# Mutating a minibinder against Pseudomonas DNA polymerase III subunit beta

A leucine at the start of a target helix sits in the middle of this site, with two binder helices closing around it. The target is DNA polymerase III subunit beta from Pseudomonas, possibly just one domain of it, and the binder is a 93-residue minibinder. All structures and binding outcomes here come from computation, not experiment.

Target sequence: MKPSDAIRGKEGAIKRLVESYGFVSPQLFGSTVRGDDQEGSDLDILATIPSSKTGTISLFDIADLEDELQVLIGVPVDFNIGNNMPEHFWQEIESKMIEL

Starting design: SKKRAERKILDIFKALFDYFKNDPGIREVLKYIMNQIMAMGTLEDMLEMATTYKNAIIQQKNSGEIAPADANVIINSLQEIINILKAEIKAEQ

The predicted pose of the binder on its target:
């Protein structure tokens, strides 16, 4: 099943799960948003650590969240933290995101 | 080339996964870090990501979330990855 099909009807649940770990503004990007995703493609999700939560979300929590998202959605998930992304990343995807 | 650097980096992660074969929590963290680095489209972005996650491991060592001995193994491997990326970037200039 490709990611664009797998997320249908689950957008609210995905948002709630990401926010439950303390992240804000979860967004989709990559092949799912461009419309060129295929079976076996990862679902690319990005969210932001608010300044009030800086240093409080561990790498163990992030790894757990990514696994929980994969269980919820049923496809491989790439969970990305916007605070950590290099400038070129933002230049490449700036116009091609969907907010959840 | 980026592909040459990627092979060396994957070998380092393979050794890390073997070292932590009995630590499922750390293995999940390593899997996450590996995927974050390998998803970058350029050597320079890979270098920035490797540096970011080396610093994140240092912070978790200091906070006590990762035992110092375990953190040091990961930090040393991420430094090796950083060195590989720097060398490959220089070679392609």
């Amino acid at each position: 099943m490709k990611p664009s099909d797998a997320i249908r009807g689950k957008e609210g649940a995905i948002k709630r799960l990401v926010e439950s770990y303390g992240f804000v503004s979860p967004q989709l990007f990559g092949s799912t948003v461009r419309g060129d995703d295929q079976e076996g493609s990862d679902l690319d999700i990005l969210a932001t650590i608010p300044s009030s939560k800086t240093g409080t979300i561990s790498l163990f929590d992030i790894a757990d969240l990514e696994d929980e998202l994969q269980v919820l959605i049923g496809v491989p998930v790439d969970f990305n933290i916007g605070n950590n992304m290099p400038e070129h990343f933002w230049q490449e995807i700036e116009s091609k995101m969907i907010e959840l | 080339s980026k592909k040459r650097a990627e092979r060396k980096i994957l070998d380092i992660f393979k050794a890390l996964f073997d070292y932590f074969k009995n630590d499922p929590g750390i293995r999940e963290v390593l899997k996450y870090i590996m995927n974050q680095i390998m998803a970058m489209g350029t050597l320079e972005d890979m270098l920035e990501m490797a540096t970011t996650y080396k610093n994140a491991i240092i912070q978790q060592k200091n906070s006590g979330e990762i035992a110092p001995a375990d953190a040091n193994v990961i930090i040393n491997s991420l430094q090796e990855i950083i060195n590989i990326l720097k060398a490959e970037i220089k070679a392609e200039q």

That leucine is Leu59, which forms a hydrophobic patch with Phe60. The same target helix carries the acidic Asp64, Glu66 and Asp67, while Asn84, Pro86 and His88 form another part of the site. Each round makes one mutation in the working design, the best so far, and only mutations that come out ahead are kept.

## Round 1: D45P

Binder Asp45, in helix 3, rests against target Pro86 and hydrogen-bonds to His88. Proline here is a predicted loss. The variant has no reliable pose from which to read contacts, but proline lacks a backbone NH and may disturb the helix.

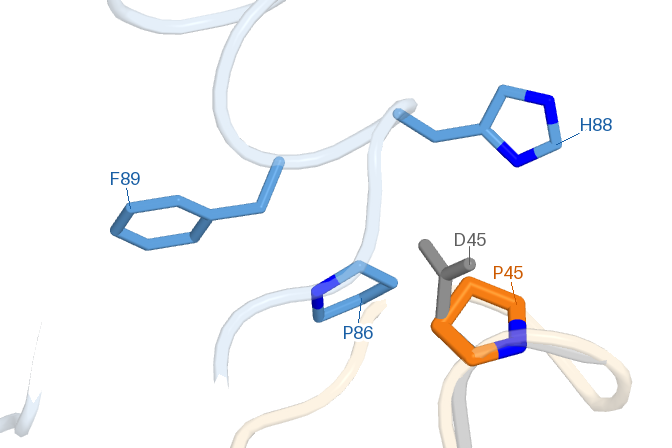
D45P laid onto the earlier pose near target Pro86 and His88, with the old side chain gray, the new one orange and target residues blue. In every panel, a dashed line is a polar contact in that particular model; only those that persist from model to model count as bonds in the text.

## Round 2: V29F

Binder Val29, in helix 2, lies against target Leu59 and Phe60. Phenylalanine is expected to reduce affinity sharply. The binder can no longer be placed with confidence, probably because a space that suits valine cannot hold an aromatic ring, however hydrophobic.

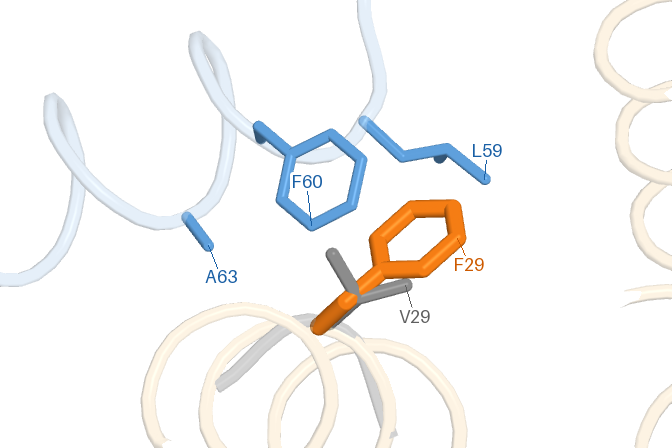
V29F laid onto the earlier pose, with target Leu59, Phe60 and Ala63.

## Round 3: Q60D

Binder Gln60, in helix 3, touches target Ser58 and Leu59. Aspartate brings a large predicted gain and enters the working design.

Asp60 keeps the Ser58 contact and hydrogen-bonds to the backbone of Leu59. Binder Ala56 now reaches target Leu59, and binder Glu65 reaches Ser58. The first turn of a helix has unpaired NH groups and a partial positive charge, so a short carboxylate plausibly caps the target helix here.

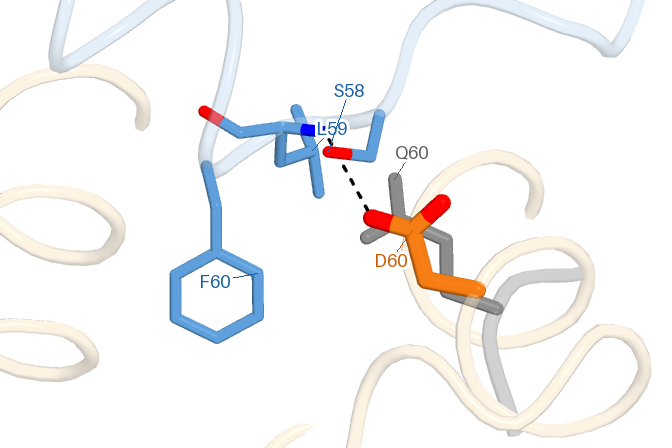
Q60D beside target Ser58, Leu59 and Phe60.

## Round 4: I33M

Binder Ile33, in helix 2, only grazes target Leu59. With methionine, predicted affinity is much lower. Met33 does pack against Leu59, while binder Tyr53 loses its hydrogen bond to target Asn84. The longer side chain may crowd its neighbours, so an added contact need not mean a better fit.

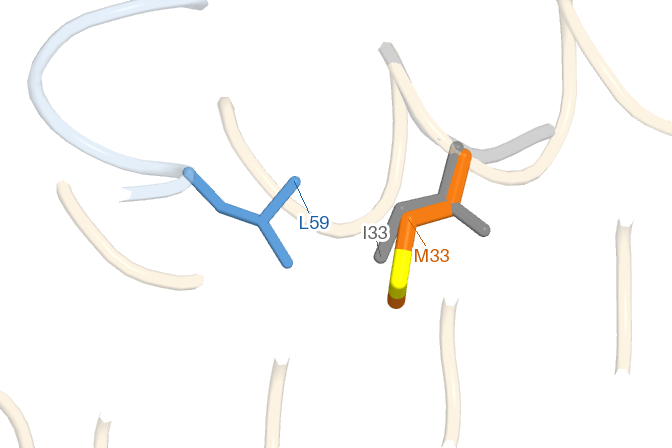
I33M next to target Leu59.

## Round 5: A56I

Binder Ala56, in helix 3, sets its methyl group against target Leu59. Isoleucine comes out behind in the prediction. It still touches Leu59, and new contacts join binder Tyr32 to target Leu59 and binder Met49 to target Pro86. These contacts do not explain the loss, though the extra bulk may strain the packing.

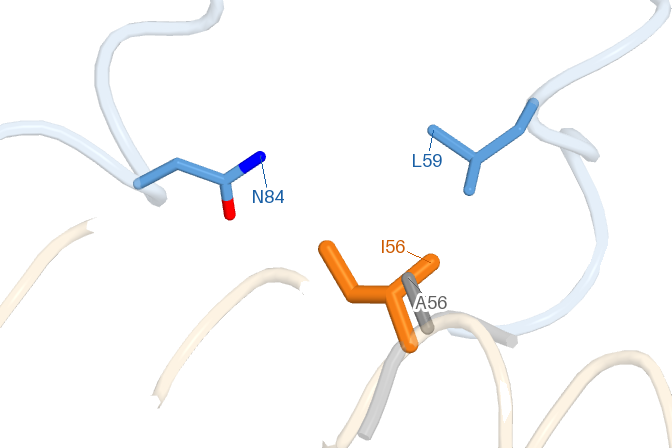
A56I with target Leu59 and Asn84.

## Round 6: Y32D

Binder Tyr32, in helix 2, lies against target Ile62 and Glu66 and hydrogen-bonds to the backbone of Phe79, in a strand. Aspartate is predicted to be severely damaging, and no trustworthy pose emerges. It is probably too short to span helix and strand, and it would bring negative charge near Glu66.

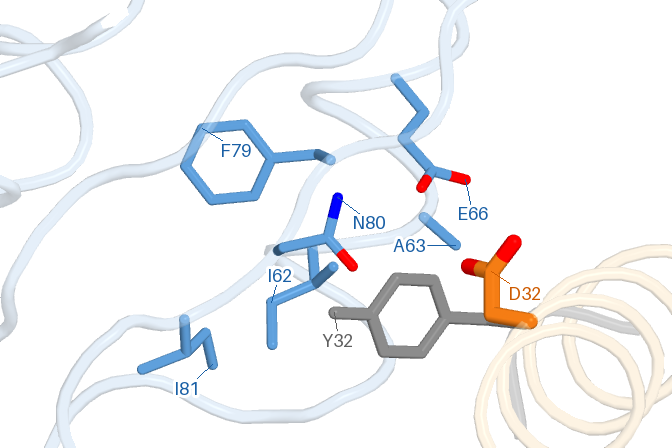
Y32D with target Ile62, Glu66 and Phe79.

## Round 7: G25W

Binder Gly25, in helix 2, makes only glancing contact with target Phe60. Tryptophan gives a large predicted loss. Its ring does meet Phe60, so the contacts alone offer no explanation. Perhaps the absence of a side chain lets helix 2 approach the target closely.

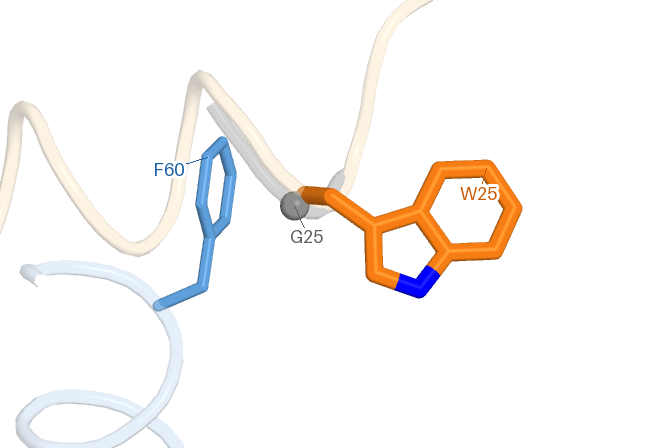
G25W beside target Phe60.

## Round 8: I57V

Binder Ile57, in helix 3, also presses on target Leu59. Valine is expected to enhance affinity and is carried forward. Val57 keeps the same contact, which leaves the cause uncertain. Being one carbon smaller, it may let Leu59 settle more comfortably while keeping its surroundings hydrophobic.

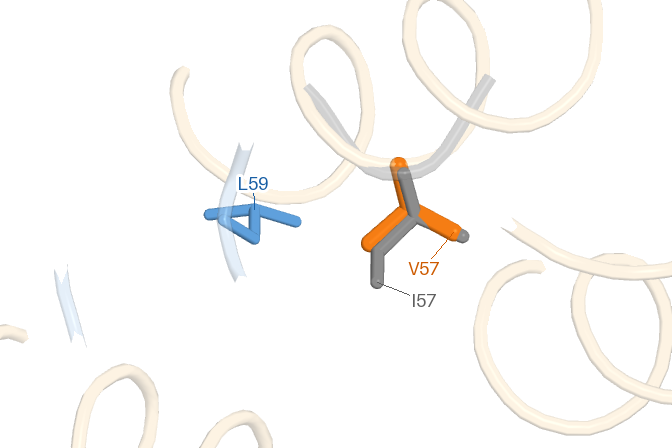
I57V next to target Leu59.

## Round 9: D60N

In the working design, binder Asp60 touches target Ser58 and Leu59 and hydrogen-bonds to the Leu59 backbone. Predicted affinity is lower with asparagine. Asn60 retains all these contacts, which suggests that charge matters: a neutral amide should be a weaker partner for the start of a helix. Binder Glu28 also sits close to the like-charged target Asp67 in this variant, which may contribute.

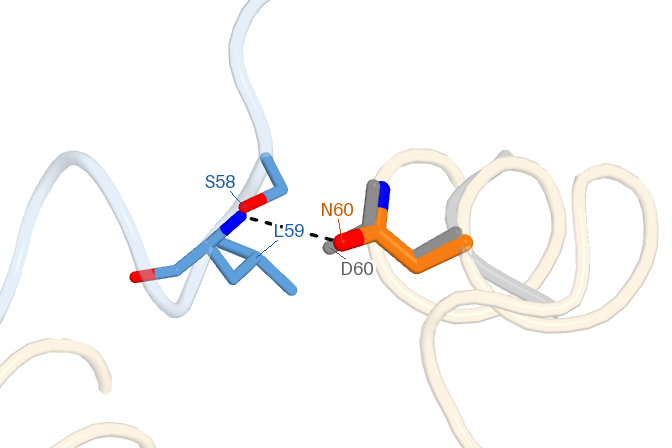
D60N with target Ser58 and Leu59.

## Round 10: E28W

Binder Glu28, in helix 2, just brushes target Ala63. The tryptophan variant comes out behind in the prediction. Trp28 lies across target Ala63 and Asp67, and covering a carboxylate with a largely nonpolar ring may cost more in lost hydration than the packing returns.

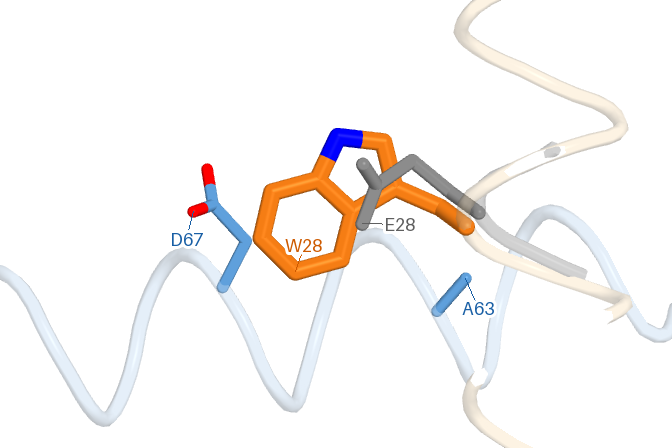
E28W near target Ala63 and Asp67.

## Round 11: T52I

Binder Thr52, in helix 3, leans on target Asn84. Isoleucine is predicted to be damaging. The Asn84 contact persists, so the reason is not evident, although a small polar side chain may be a better neighbour for that amide than a larger hydrocarbon.

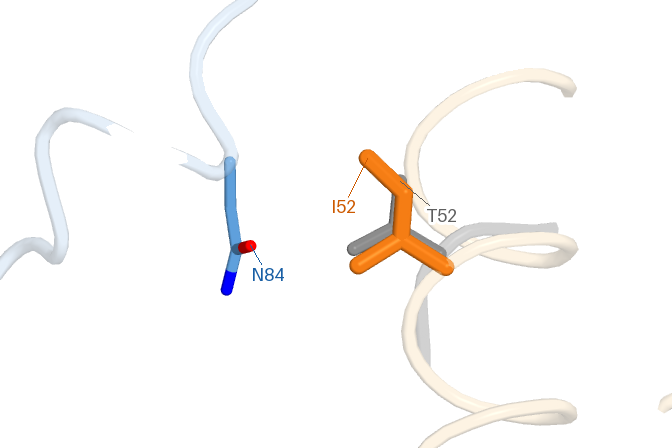
T52I beside target Asn84.

## Round 12: E48H

Binder Glu48, in helix 3, sits against target Pro86. Histidine is a predicted gain and joins the working design. His48 keeps the Pro86 contact and adds a hydrogen bond to the backbone of target Asn84. The imidazole probably serves twice, offering a flat face to proline and an NH to a backbone carbonyl, which a charged glutamate cannot do.

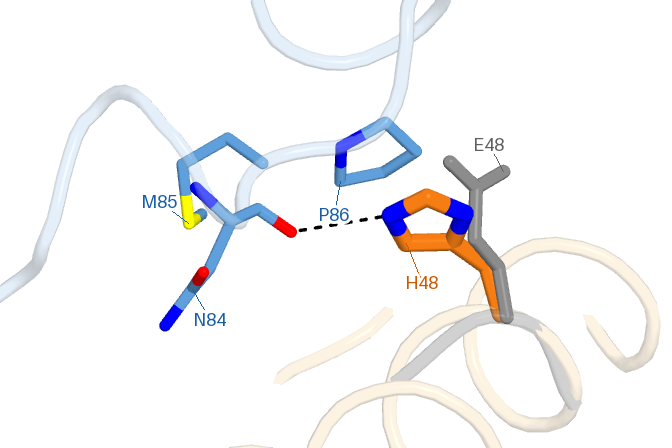
E48H with target Asn84, Met85 and Pro86.

## Round 13: Y32R

Binder Tyr32 still links target Ile62 and Glu66 with the Phe79 backbone. Arginine comes out far behind in the prediction, and the binder's placement becomes uncertain. Although arginine could in principle pair with Glu66, its flexible, charged side chain seems a poor substitute for a rigid ring against Ile62.

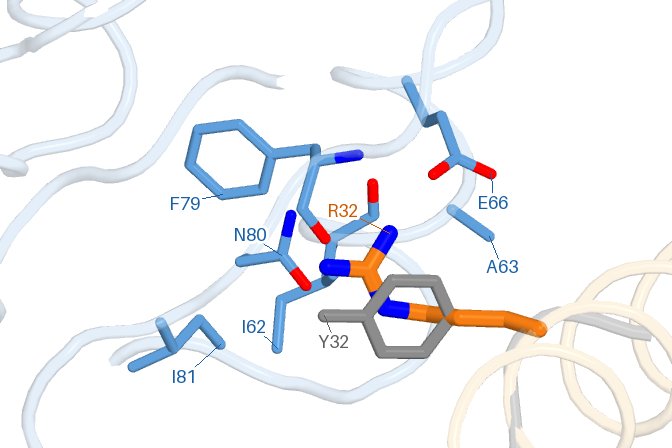
Y32R laid onto the earlier pose, with target Ile62, Glu66 and Phe79.

## Round 14: E28K

Binder Glu28 faces the target's acidic helix, scarcely touching Ala63. Predicted affinity is higher with lysine, and the mutation is kept. Lys28 forms salt bridges with target Asp64 and Asp67, and binder Tyr53 gains packing against target Asn84. The likely cause is charge complementarity, which neither glutamate nor tryptophan offers these aspartates.

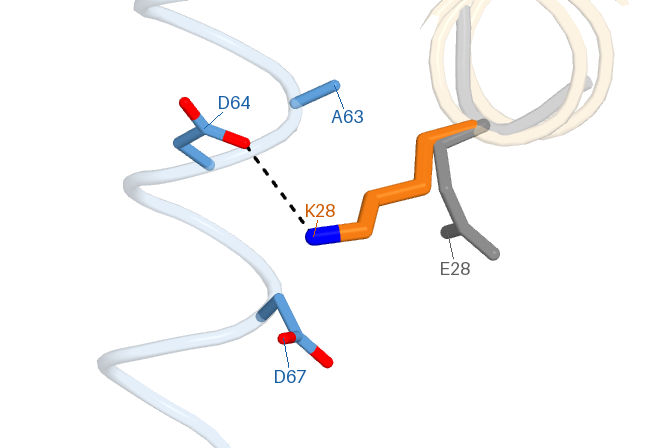
E28K with target Ala63, Asp64 and Asp67.

## Round 15: Y32L

Leucine now replaces binder Tyr32, the partner of target Ile62, Glu66 and Phe79. This is expected to reduce affinity. Leu32 holds only Ile62. Binder Lys28 also loses its bridge to target Asp64, and binder Tyr53 its packing against Asn84. The loss is milder than with either charged replacement, suggesting that hydrophobic packing supplies part of tyrosine's value, with its reach and hydroxyl adding more.

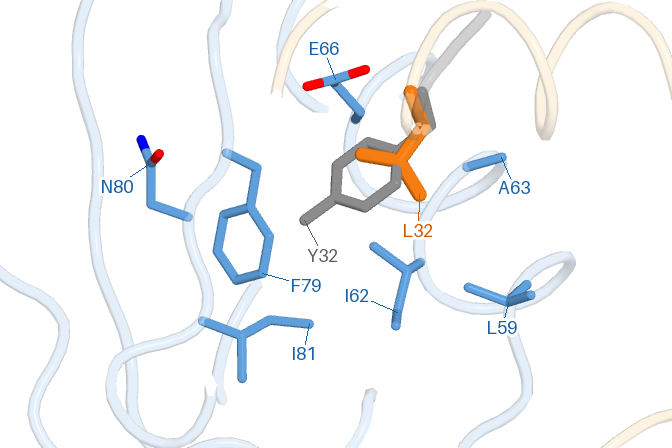
Y32L among target Leu59, Ile62, Glu66 and Phe79.

## Round 16: D45F

Binder Asp45 now contacts both Pro86 and His88 of the target, hydrogen-bonding to the latter. Phenylalanine brings a predicted loss. Phe45 touches both residues without the hydrogen bond, binder Met49 reaches target Met85, and binder Tyr53 stops packing against Asn84. These shifts suggest that the bulky ring alters how helix 3 sits.

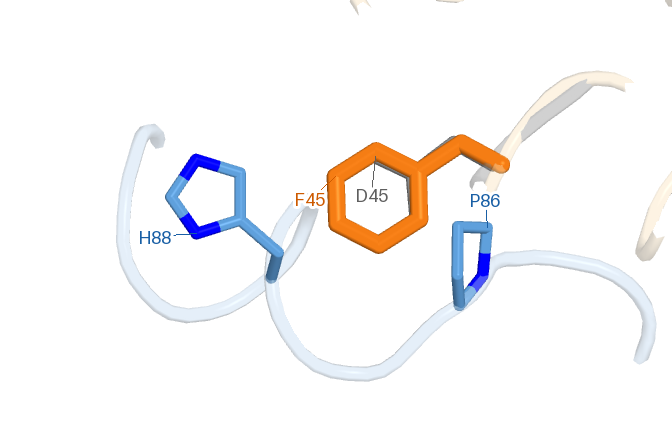
D45F beside target Pro86 and His88.

## Round 17: Y53H

Binder Tyr53, in helix 3, touches target Leu59 and Asn84 and hydrogen-bonds to Asn84. Histidine is predicted to be tolerated, with essentially no change, so tyrosine stays. His53 hardly reaches either target residue, implying that the tyrosine's contacts contribute less than their appearance suggests.

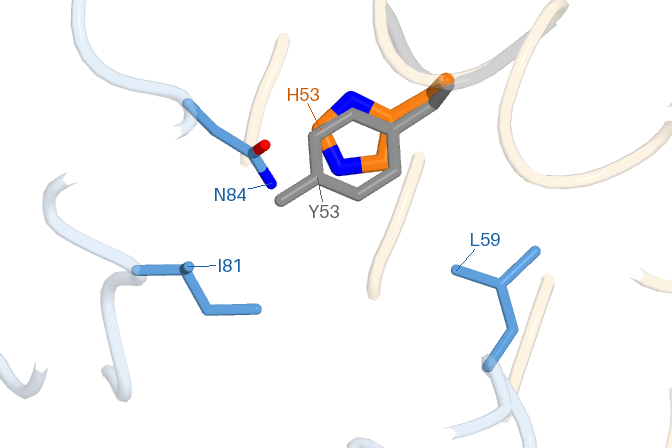
Y53H with target Leu59, Ile81 and Asn84.

## Round 18: D45S

Serine replaces binder Asp45, which packs against target Pro86 and His88 and hydrogen-bonds to His88. Predicted affinity is about the same, and the working design keeps aspartate. Ser45 only skims both residues, and binder Tyr53 loses its packing against target Asn84. The His88 hydrogen bond thus looks dispensable, so proline and phenylalanine probably suffer from their shape or bulk.

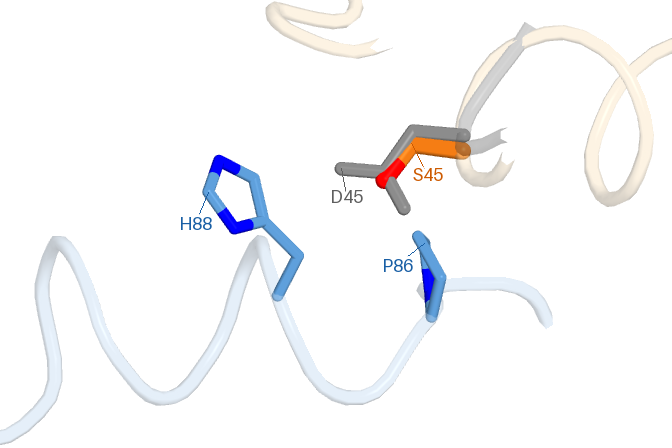
D45S near target Pro86 and His88.

## The final design: E28K/E48H/I57V/Q60D

The best design of the series carries E28K/E48H/I57V/Q60D. It comes out far ahead of the start in the prediction, with a confidently modelled interface.

Final sequence: SKKRAERKILDIFKALFDYFKNDPGIRKVLKYIMNQIMAMGTLEDMLHMATTYKNAVIQDKNSGEIAPADANVIINSLQEIINILKAEIKAEQ

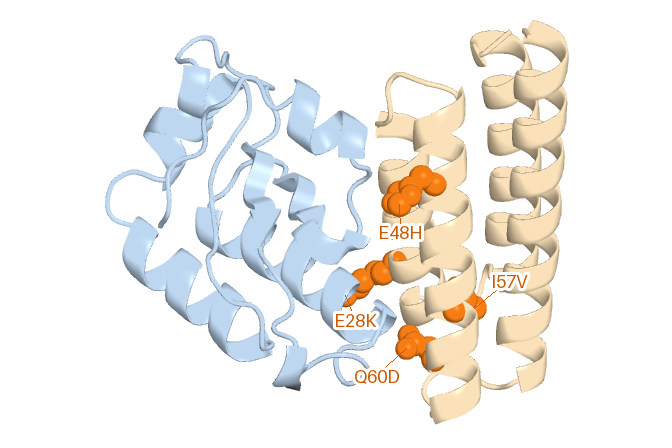
The final complex, with the target pale blue, the binder pale orange and the side chains of E28K/E48H/I57V/Q60D as orange spheres.

## What this target wants from a binder

Around target Leu59 and Phe60, the predictions favor a snug surface of modest hydrophobic side chains: binder Ile26, Val29, Ala56, Val57 and Ile66. Longer or bulkier replacements at binder positions 25, 29, 33 and 56 all fall behind, even when they add contacts.

They also favor side chains that hydrogen-bond to the target's backbone. Binder Asp60 offers a carboxylate to the helix start at Leu59, Tyr32 reaches Phe79 while covering Ile62, and His48 meets Asn84 while resting on Pro86. Opposite target Asp64 and Asp67, the preferred residue is a positively charged lysine at binder position 28.

There is some latitude at binder position 45, which accepts serine, and at 53, which accepts histidine. The predictions argue against proline or a large ring at 45, isoleucine at 52, tryptophan at 28 and a neutral amide at 60, and strongly against trading Tyr32 for a charged side chain.